Q: What is the target?

A: It is a HigA-family addiction module antidote protein from an unclassified Duganella, or possibly one domain of it. The binder is a nanobody, numbered sequentially along its chain rather than by an antibody scheme.

Q: These are the starting sequences.

Target: MPRHPGEILREEFLAPLGMKPYALSKALHVAPSHINGILTEKRAITADTALRLARCFGGDPQSWLNLQQAYDLKMAAKAA

Nanobody: QVQLQESGGGLVQPGGSLRLSCAASGDISRFMAMGWYRQAPGHQRELVAVKPNNIEPNYTESVKGRFTISRDNARKMVYLQMNSLKPEDTAVYYCNALIWVFGGGTGRVYNYWGQGTQVTVSS

The two are predicted to dock like this:
Amino acid sequence: MPRHPGEILREEFLAPLGMKPYALSKALHVAPSHINGILTEKRAITADTALRLARCFGGDPQSWLNLQQAYDLKMAAKAA
Amino acid sequence: QVQLQESGGGLVQPGGSLRLSCAASGDISRFMAMGWYRQAPGHQRELVAVKPNNIEPNYTESVKGRFTISRDNARKMVYLQMNSLKPEDTAVYYCNALIWVFGGGTGRVYNYWGQGTQVTVSS
Repeated sequence: MPRHPGEILREEFLAPLGMKPYALSKALHVAPSHINGILTEKRAITADTALRLARCFGGDPQSWLNLQQAYDLKMAAKAA
Repeated sequence: QVQLQESGGGLVQPGGSLRLSCAASGDISRFMAMGWYRQAPGHQRELVAVKPNNIEPNYTESVKGRFTISRDNARKMVYLQMNSLKPEDTAVYYCNALIWVFGGGTGRVYNYWGQGTQVTVSS
């Protein structure tokens, strides 16, 4: 079952790094409310956010968009 | 594949210093983060210091101001400079690398560990 990208960011990135949401918002150069929206699973990962995450953590920004798409498809399938 | 090899542990008196080194195989610019954990007998393994790829290092509170993590990508090394060592710093220290793997509609971080190097702080 696909996880919301905010859960993955919280559990697989921030927790292992001991990083607080505010520190992430500073590293990404975005407002703290933007990050909190993602981490509480209320905001989707956009292309802009994916690029910023890849710049900070490395890797392919497409990976973040793929996670978002998998989640969105799963949720749409459940509503049908 | 990722391999990590620690060195630099030993016996040191309180107030002394040690520098731990960790040699990594492969292109460490693809690691999400590299860091150091430690585990004393009868205790859980704990984070000591972590250096995310393009973000400032993070340290556990008990070592702030005394320990410094640094990374040399050209030499594929990560270091932990430990100053003002205390008996409670006694532990096996593990080099750690975090690599993110995406697949199957999920993303997972994988931890790679070295074999550990013993640090003993005793008079």

Where is the site?

A: It centres on a hydrophobic patch formed by target Phe13, Leu17 and Phe57, with Glu12, Cys56 and Leu67 around it. All three of the nanobody's CDR loops reach this surface. Every structure and binding outcome here is predicted, and none is measured.

Q: Call the best design so far the parent. I need a candidate at least as good. Does P52L/N53D/G107N clear that bar?

A: No, it is predicted to fall short. In the parent, CDR2's Pro52 rests on target Leu17, while Asn53 and CDR3's Gly107 only graze the target. The candidate has no reliable pose, so the cause is unclear.

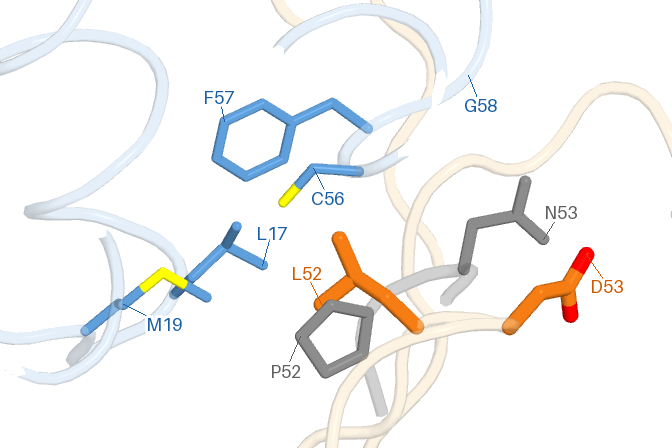
P52L and N53D near target Leu17, Cys56 and Phe57, with old side chains gray, new ones orange and target residues blue. Here and below, any dashes link polar atoms that lie close in one sampled model; a bond that most other predictions lack is treated as absent in the text.

Q: Would you keep I55V/N58R/R108L or drop it?

A: Drop it; predicted binding suffers. In the parent's CDR2, Ile55 lies against target Met19, Ala27, Cys56 and Phe57, and Asn58 hydrogen-bonds to the target backbone at Leu17 and Gly18. Arg108 in CDR3 just brushes target Glu12. The candidate cannot be placed with confidence, and no single substitution can be blamed.

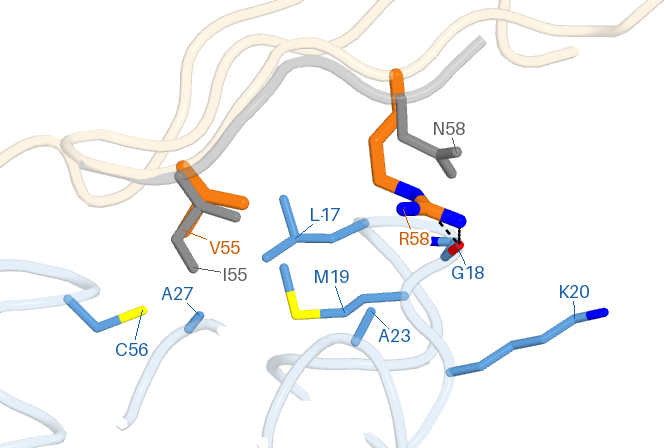
N58R and I55V beside target Leu17, Gly18, Met19 and Cys56.

Q: Does W100V/F102V tighten or loosen the modelled complex?

A: It loosens the modelled complex. CDR3's Trp100 covers target Phe13, Ser63, Trp64 and Leu67, and Phe102 meets target Ser63, Asn66 and Leu67. Shrinking both rings at once may remove too much hydrophobic surface, though there is no dependable pose to check.

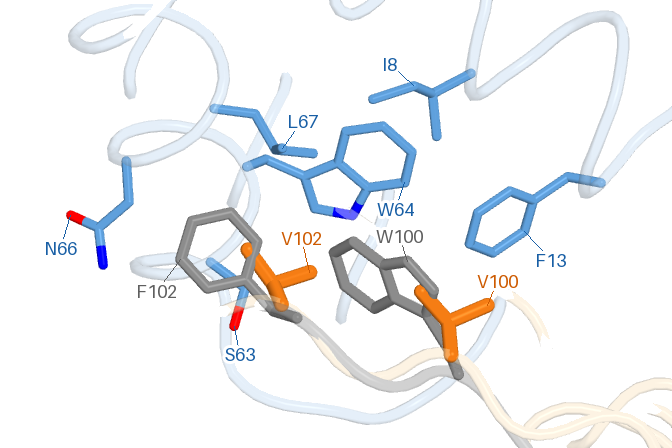
F102V and W100V facing target Phe13, Trp64 and Leu67.

Q: Does binding rise after F31G/V109E?

A: No, it is predicted to fall, and the pose becomes uncertain. CDR1's Phe31 has only glancing contact with target Phe57, while CDR3's Val109 leans on target Glu12 and hydrogen-bonds to it through its backbone. A glutamate there could repel Glu12, but the glycine might also unsettle CDR1.

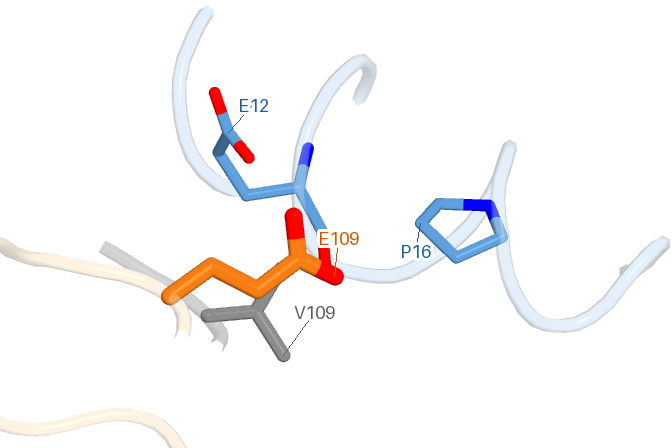
V109E next to target Glu12 and Pro16.

Q: Suppose the parent acquires M32I/N58I/W100F. Which way would binding move?

A: Upward, by prediction, so this becomes the parent. Ile32 in CDR1 keeps methionine's contacts with target Phe13 and Phe57. Ile58 trades asparagine's hydrogen bonds for packing against target Leu17 and Met19, and Phe100 settles on target Ile8 and Phe13. Binder Asn53 and Leu98 also gain contact with target Phe57 and Leu17, respectively. The hydrophobic patch seems better fitted, though the credit cannot be divided.

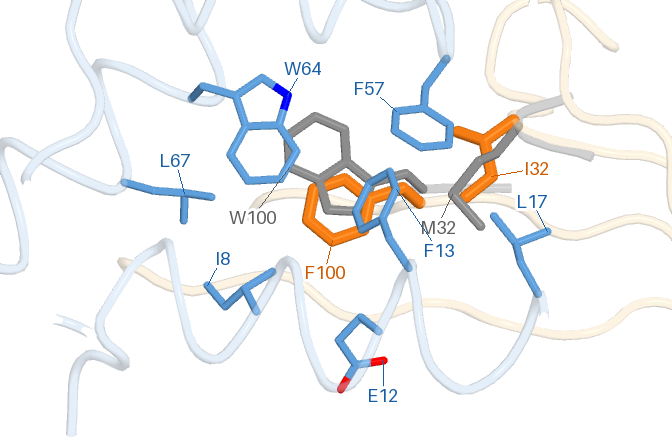
W100F and M32I around target Ile8, Phe13 and Phe57.

Q: Does I55V/F102W at least match the parent?

A: No, it is predicted to fall far short. Val55 loses isoleucine's contact with target Phe57, while Trp102 keeps target Ser63 and Leu67 and adds Asn66. Elsewhere in CDR3, Phe100 leaves target Ile8, and the backbone hydrogen bonds from Gly107 to target Arg3 and from Val109 to target Glu12 disappear. The larger ring may displace the loop.

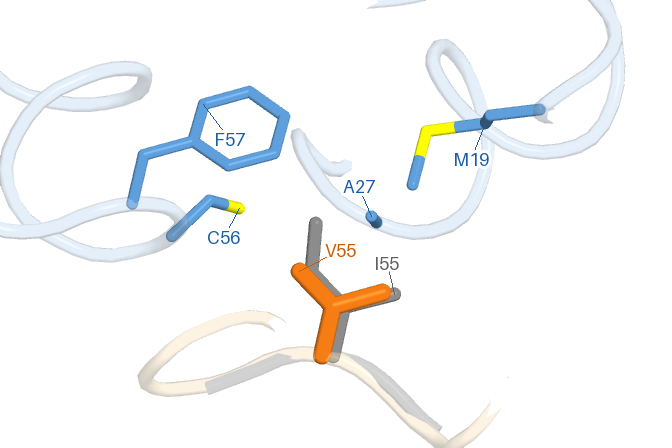
I55V beside target Met19, Ala27, Cys56 and Phe57.

Q: Is I55A/V109T one to keep or to drop?

A: Keep it; predicted binding improves, making it the new parent. Ala55 gives up most of isoleucine's packing. Thr109 retains valine's contacts with target Glu12 and adds hydrogen bonds to both its side chain and its backbone, plausibly because threonine offers a hydroxyl on a similar shape. Binder Gly105 also gains a backbone hydrogen bond with target Arg3, Ile58 reaches target Gly18, and Leu98 reaches target Pro16. Neither substitution is isolated, but a large side chain at binder position 55 appears dispensable.

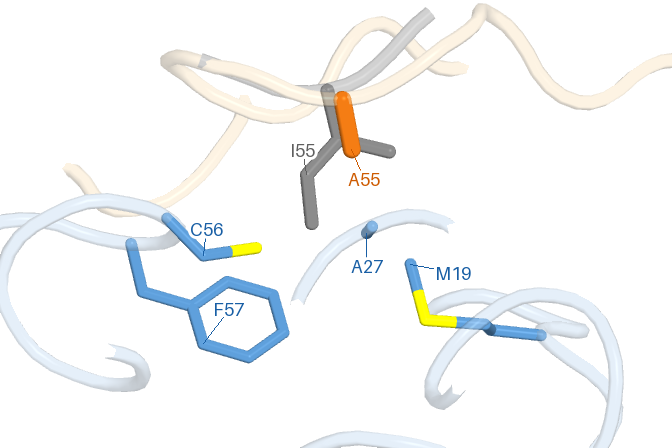
I55A facing target Met19, Ala27, Cys56 and Phe57.

Q: In the model, does E56D make the complex tighter or looser?

A: Neither; predicted binding is about the same, and the parent stays. CDR2's Glu56 has no lasting target contact, and the shorter aspartate only skims target Lys26.

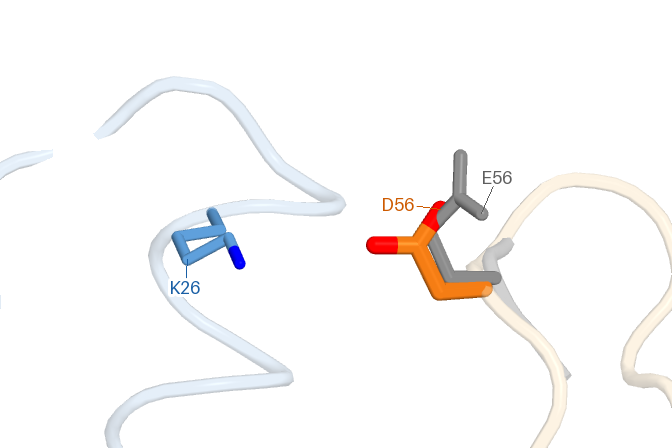
E56D near target Lys26.

Q: Determine whether binding rises after F100R.

A: No, predicted binding falls sharply. Phe100 sits on target Ile8 and Phe13, whereas the arginine candidate finds no convincing pose. This nonpolar spot probably tolerates a charge poorly.

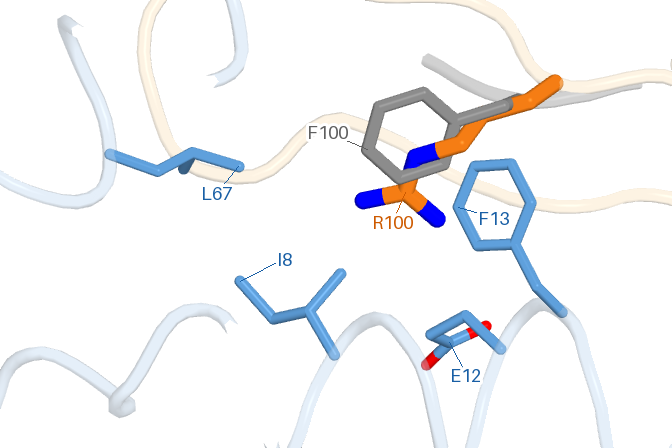
F100R among target Ile8, Glu12, Phe13 and Leu67.

Q: If the parent took on F102V, where would binding go?

A: Up, the model suggests, and this candidate is carried forward. Val102 loses the ring's contact with target Asn66 but keeps Ser63 and Leu67. Binder Phe100 now reaches target Trp64, Thr106 meets target Arg3, and Arg108 meets target Glu12. A smaller side chain seems to let CDR3 seat more closely. The earlier setback with W100V/F102V may therefore owe more to position 100, although that parent was different.

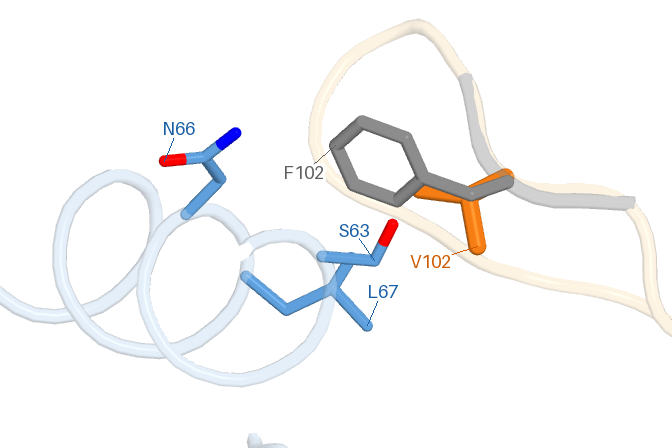
F102V against target Ser63, Asn66 and Leu67.

Q: Does I32H/A55R meet the standard of this parent?

A: No, it lies far below in the prediction. His32 leaves target Phe13 and Phe57 for Gly58 and Gly59. The binder's new Arg55 reaches the target's own Arg55, bringing like charges together where alanine made little contact. Binder Asn53 and Asn54 lose their hydrogen bonds to the target backbone, although Phe100 gains target Leu67. Either substitution could be responsible.

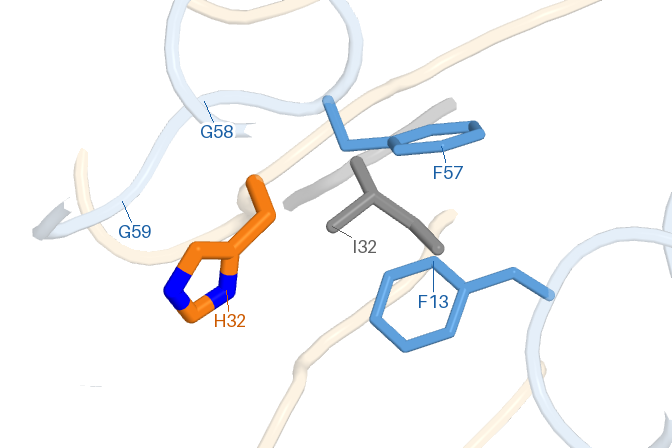
I32H near target Phe13, Phe57, Gly58 and Gly59.

Q: Would you keep or discard I32T/G105K/T106S?

A: Discard it; predicted binding suffers badly. Thr32 still touches target Phe13 and Phe57, though it is more polar. In CDR3, Lys105 and Ser106 lose the hold that Gly105 and Thr106 have on target Arg3, and Gly107's hydrogen bond to it goes too. Lysine may be unwelcome beside that positive charge. Binder Asn53 also lets go of target Phe57, and new contacts at Phe100 and Val102 apparently fail to compensate.

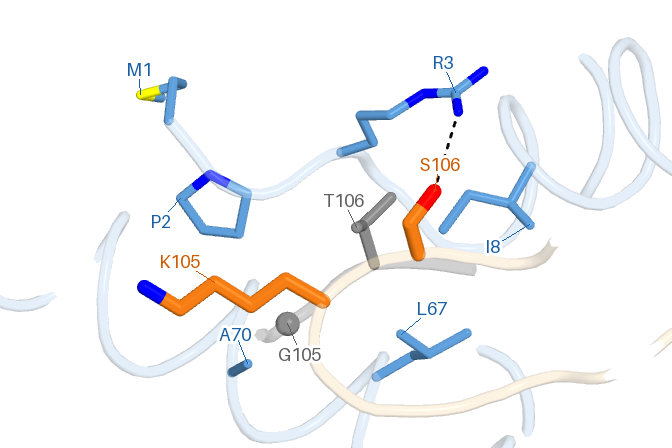
G105K and T106S near target Arg3, Ile8 and Leu67.

Q: Does F31R/L98I/G105E tighten the computed complex or loosen it?

A: It loosens the computed complex. Arg31, like phenylalanine, hardly meets target Phe57, and Ile98 loses most of leucine's packing on target Pro16 and Leu17. Glu105 gains contact with target Ala70 and a salt bridge to target Lys74, but glycine's backbone bond to target Arg3 is gone, as is Thr106's contact there. The salt bridge seems not to cover these losses.

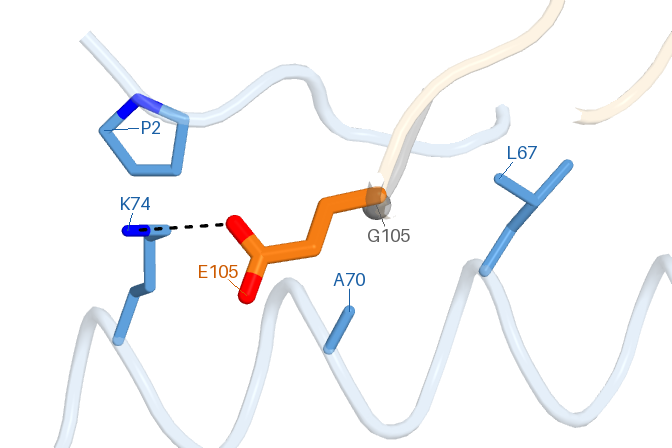
G105E near target Ala70 and Lys74.

Q: Is there a rise in binding with I32M/I58N/T109V?

A: No, a steep fall is predicted. All three positions return to their starting residues. Met32 keeps target Phe13 and Phe57 and adds Leu17, Asn58 swaps hydrophobic packing for hydrogen bonds to the target backbone, and Val109 loses threonine's extra bonds to target Glu12. Binder Leu98, Thr106 and Arg108 lose contacts too. This supports the parent's three residues as a group.

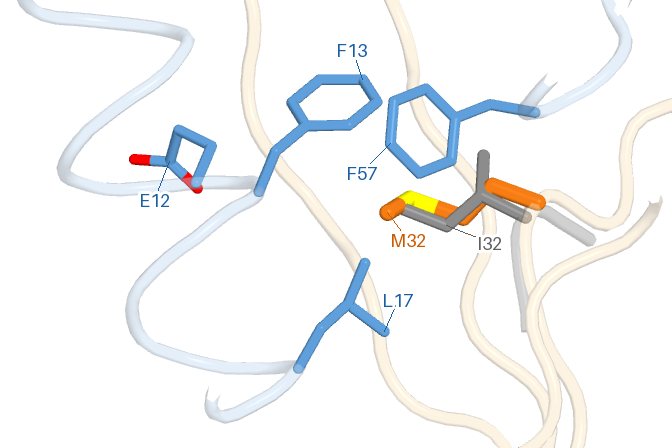
I32M beside target Phe13, Leu17 and Phe57.

Q: Imagine adding G107S/T109V to the parent. Which direction would binding take?

A: Far downward, by prediction, with no trustworthy pose. The parent's Gly107 hydrogen-bonds through its backbone to target Arg3, and serine may disfavor the loop shape this requires. Valine also lacks the hydroxyl that Thr109 offers target Glu12. The two effects cannot be separated.

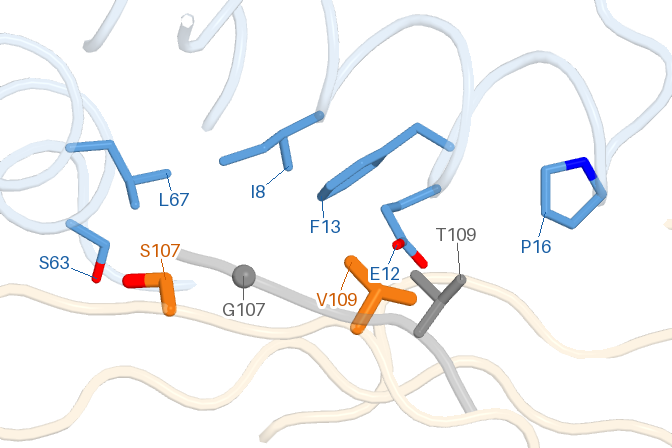
T109V and G107S with target Glu12, Phe13 and Leu67.

Q: Is the I32R candidate at least as good as the parent?

A: No, it is predicted to be far weaker. Arg32 keeps isoleucine's contacts with target Phe13 and Phe57 and extends to Gly58, while binder Leu98 loses target Pro16. The contacts change too little to explain the drop; the likely cost is placing a charge against two aromatic rings in a hydrophobic patch.

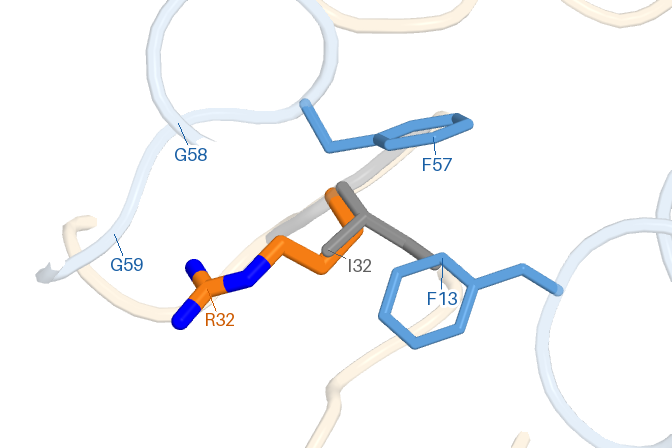
I32R against target Phe13, Phe57 and Gly58.

Q: Should I32P be kept or dropped?

A: Dropped; modelled binding suffers greatly. Pro32 touches target Phe57 but no longer Phe13. Binder Pro52 loses its contact with target Phe57, Asn53 its hydrogen bond there, and Leu98 its contact with target Pro16. Proline is nonpolar, but probably too short and too restrictive of the backbone to replace isoleucine.

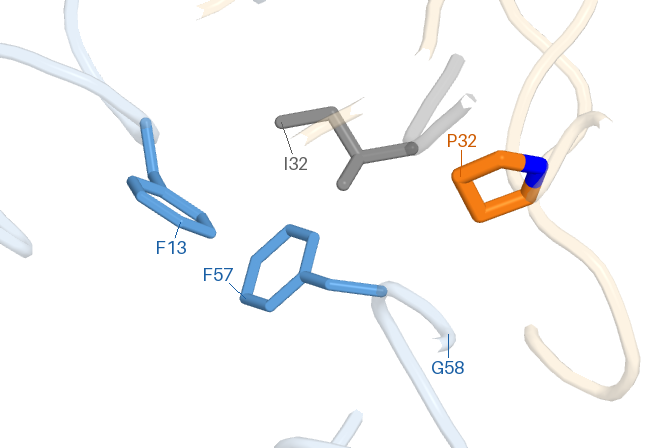
I32P near target Phe13, Phe57 and Gly58.

Q: Is the modelled complex tighter or looser with N53T?

A: Neither; it is essentially unchanged in the model, so the parent stays. Threonine, like asparagine, rests on target Phe57 and hydrogen-bonds to its backbone. Either small polar residue seems able to do the job.

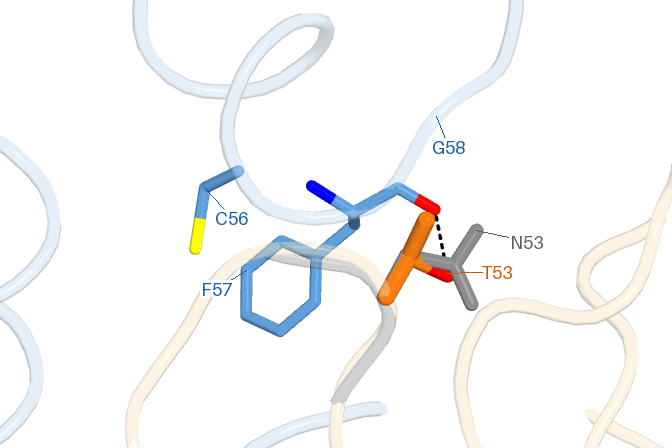
N53T beside target Cys56, Phe57 and Gly58.

Q: Which design is best overall?

A: The one carrying M32I/I55A/N58I/W100F/F102V/V109T. It is predicted to bind far better than the starting nanobody, and its interface is modelled with confidence.

Final sequence: QVQLQESGGGLVQPGGSLRLSCAASGDISRFIAMGWYRQAPGHQRELVAVKPNNAEPIYTESVKGRFTISRDNARKMVYLQMNSLKPEDTAVYYCNALIFVVGGGTGRTYNYWGQGTQVTVSS

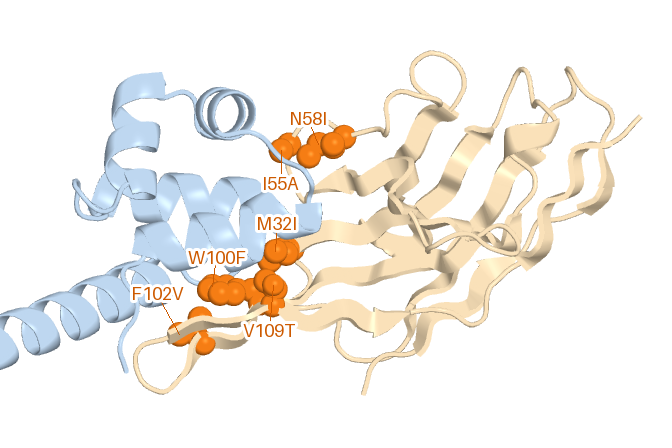
The whole final complex, with the target pale blue, the binder pale orange and side chains that differ from the start as orange spheres.

Q: What does this target want from a binder?

A: The predictions favor well-fitted nonpolar side chains over the central patch: Ile32 on target Phe13 and Phe57, Phe100 on target Ile8, Phe13 and Trp64, Leu98 on target Pro16 and Leu17, and Ile58 on target Leu17 and Met19. At position 102, compact valine is favored over phenylalanine.

Around that patch, they favor hydrogen bonds. Binder Thr109 engages target Glu12, Gly105 and Gly107 offer their backbones to target Arg3, and Asn53 and Asn54 bond to the target backbone from Arg55 to Phe57. Binder position 53 accepts threonine, 56 accepts either acidic residue, and 55 can be as small as alanine.

The clearest things to avoid, by prediction, are arginine at binder position 32 or 100 and proline at 32. Replacing the glycines at 105 and 107 or losing the hydroxyl at 109 also looks risky, although that evidence comes only from combined substitutions.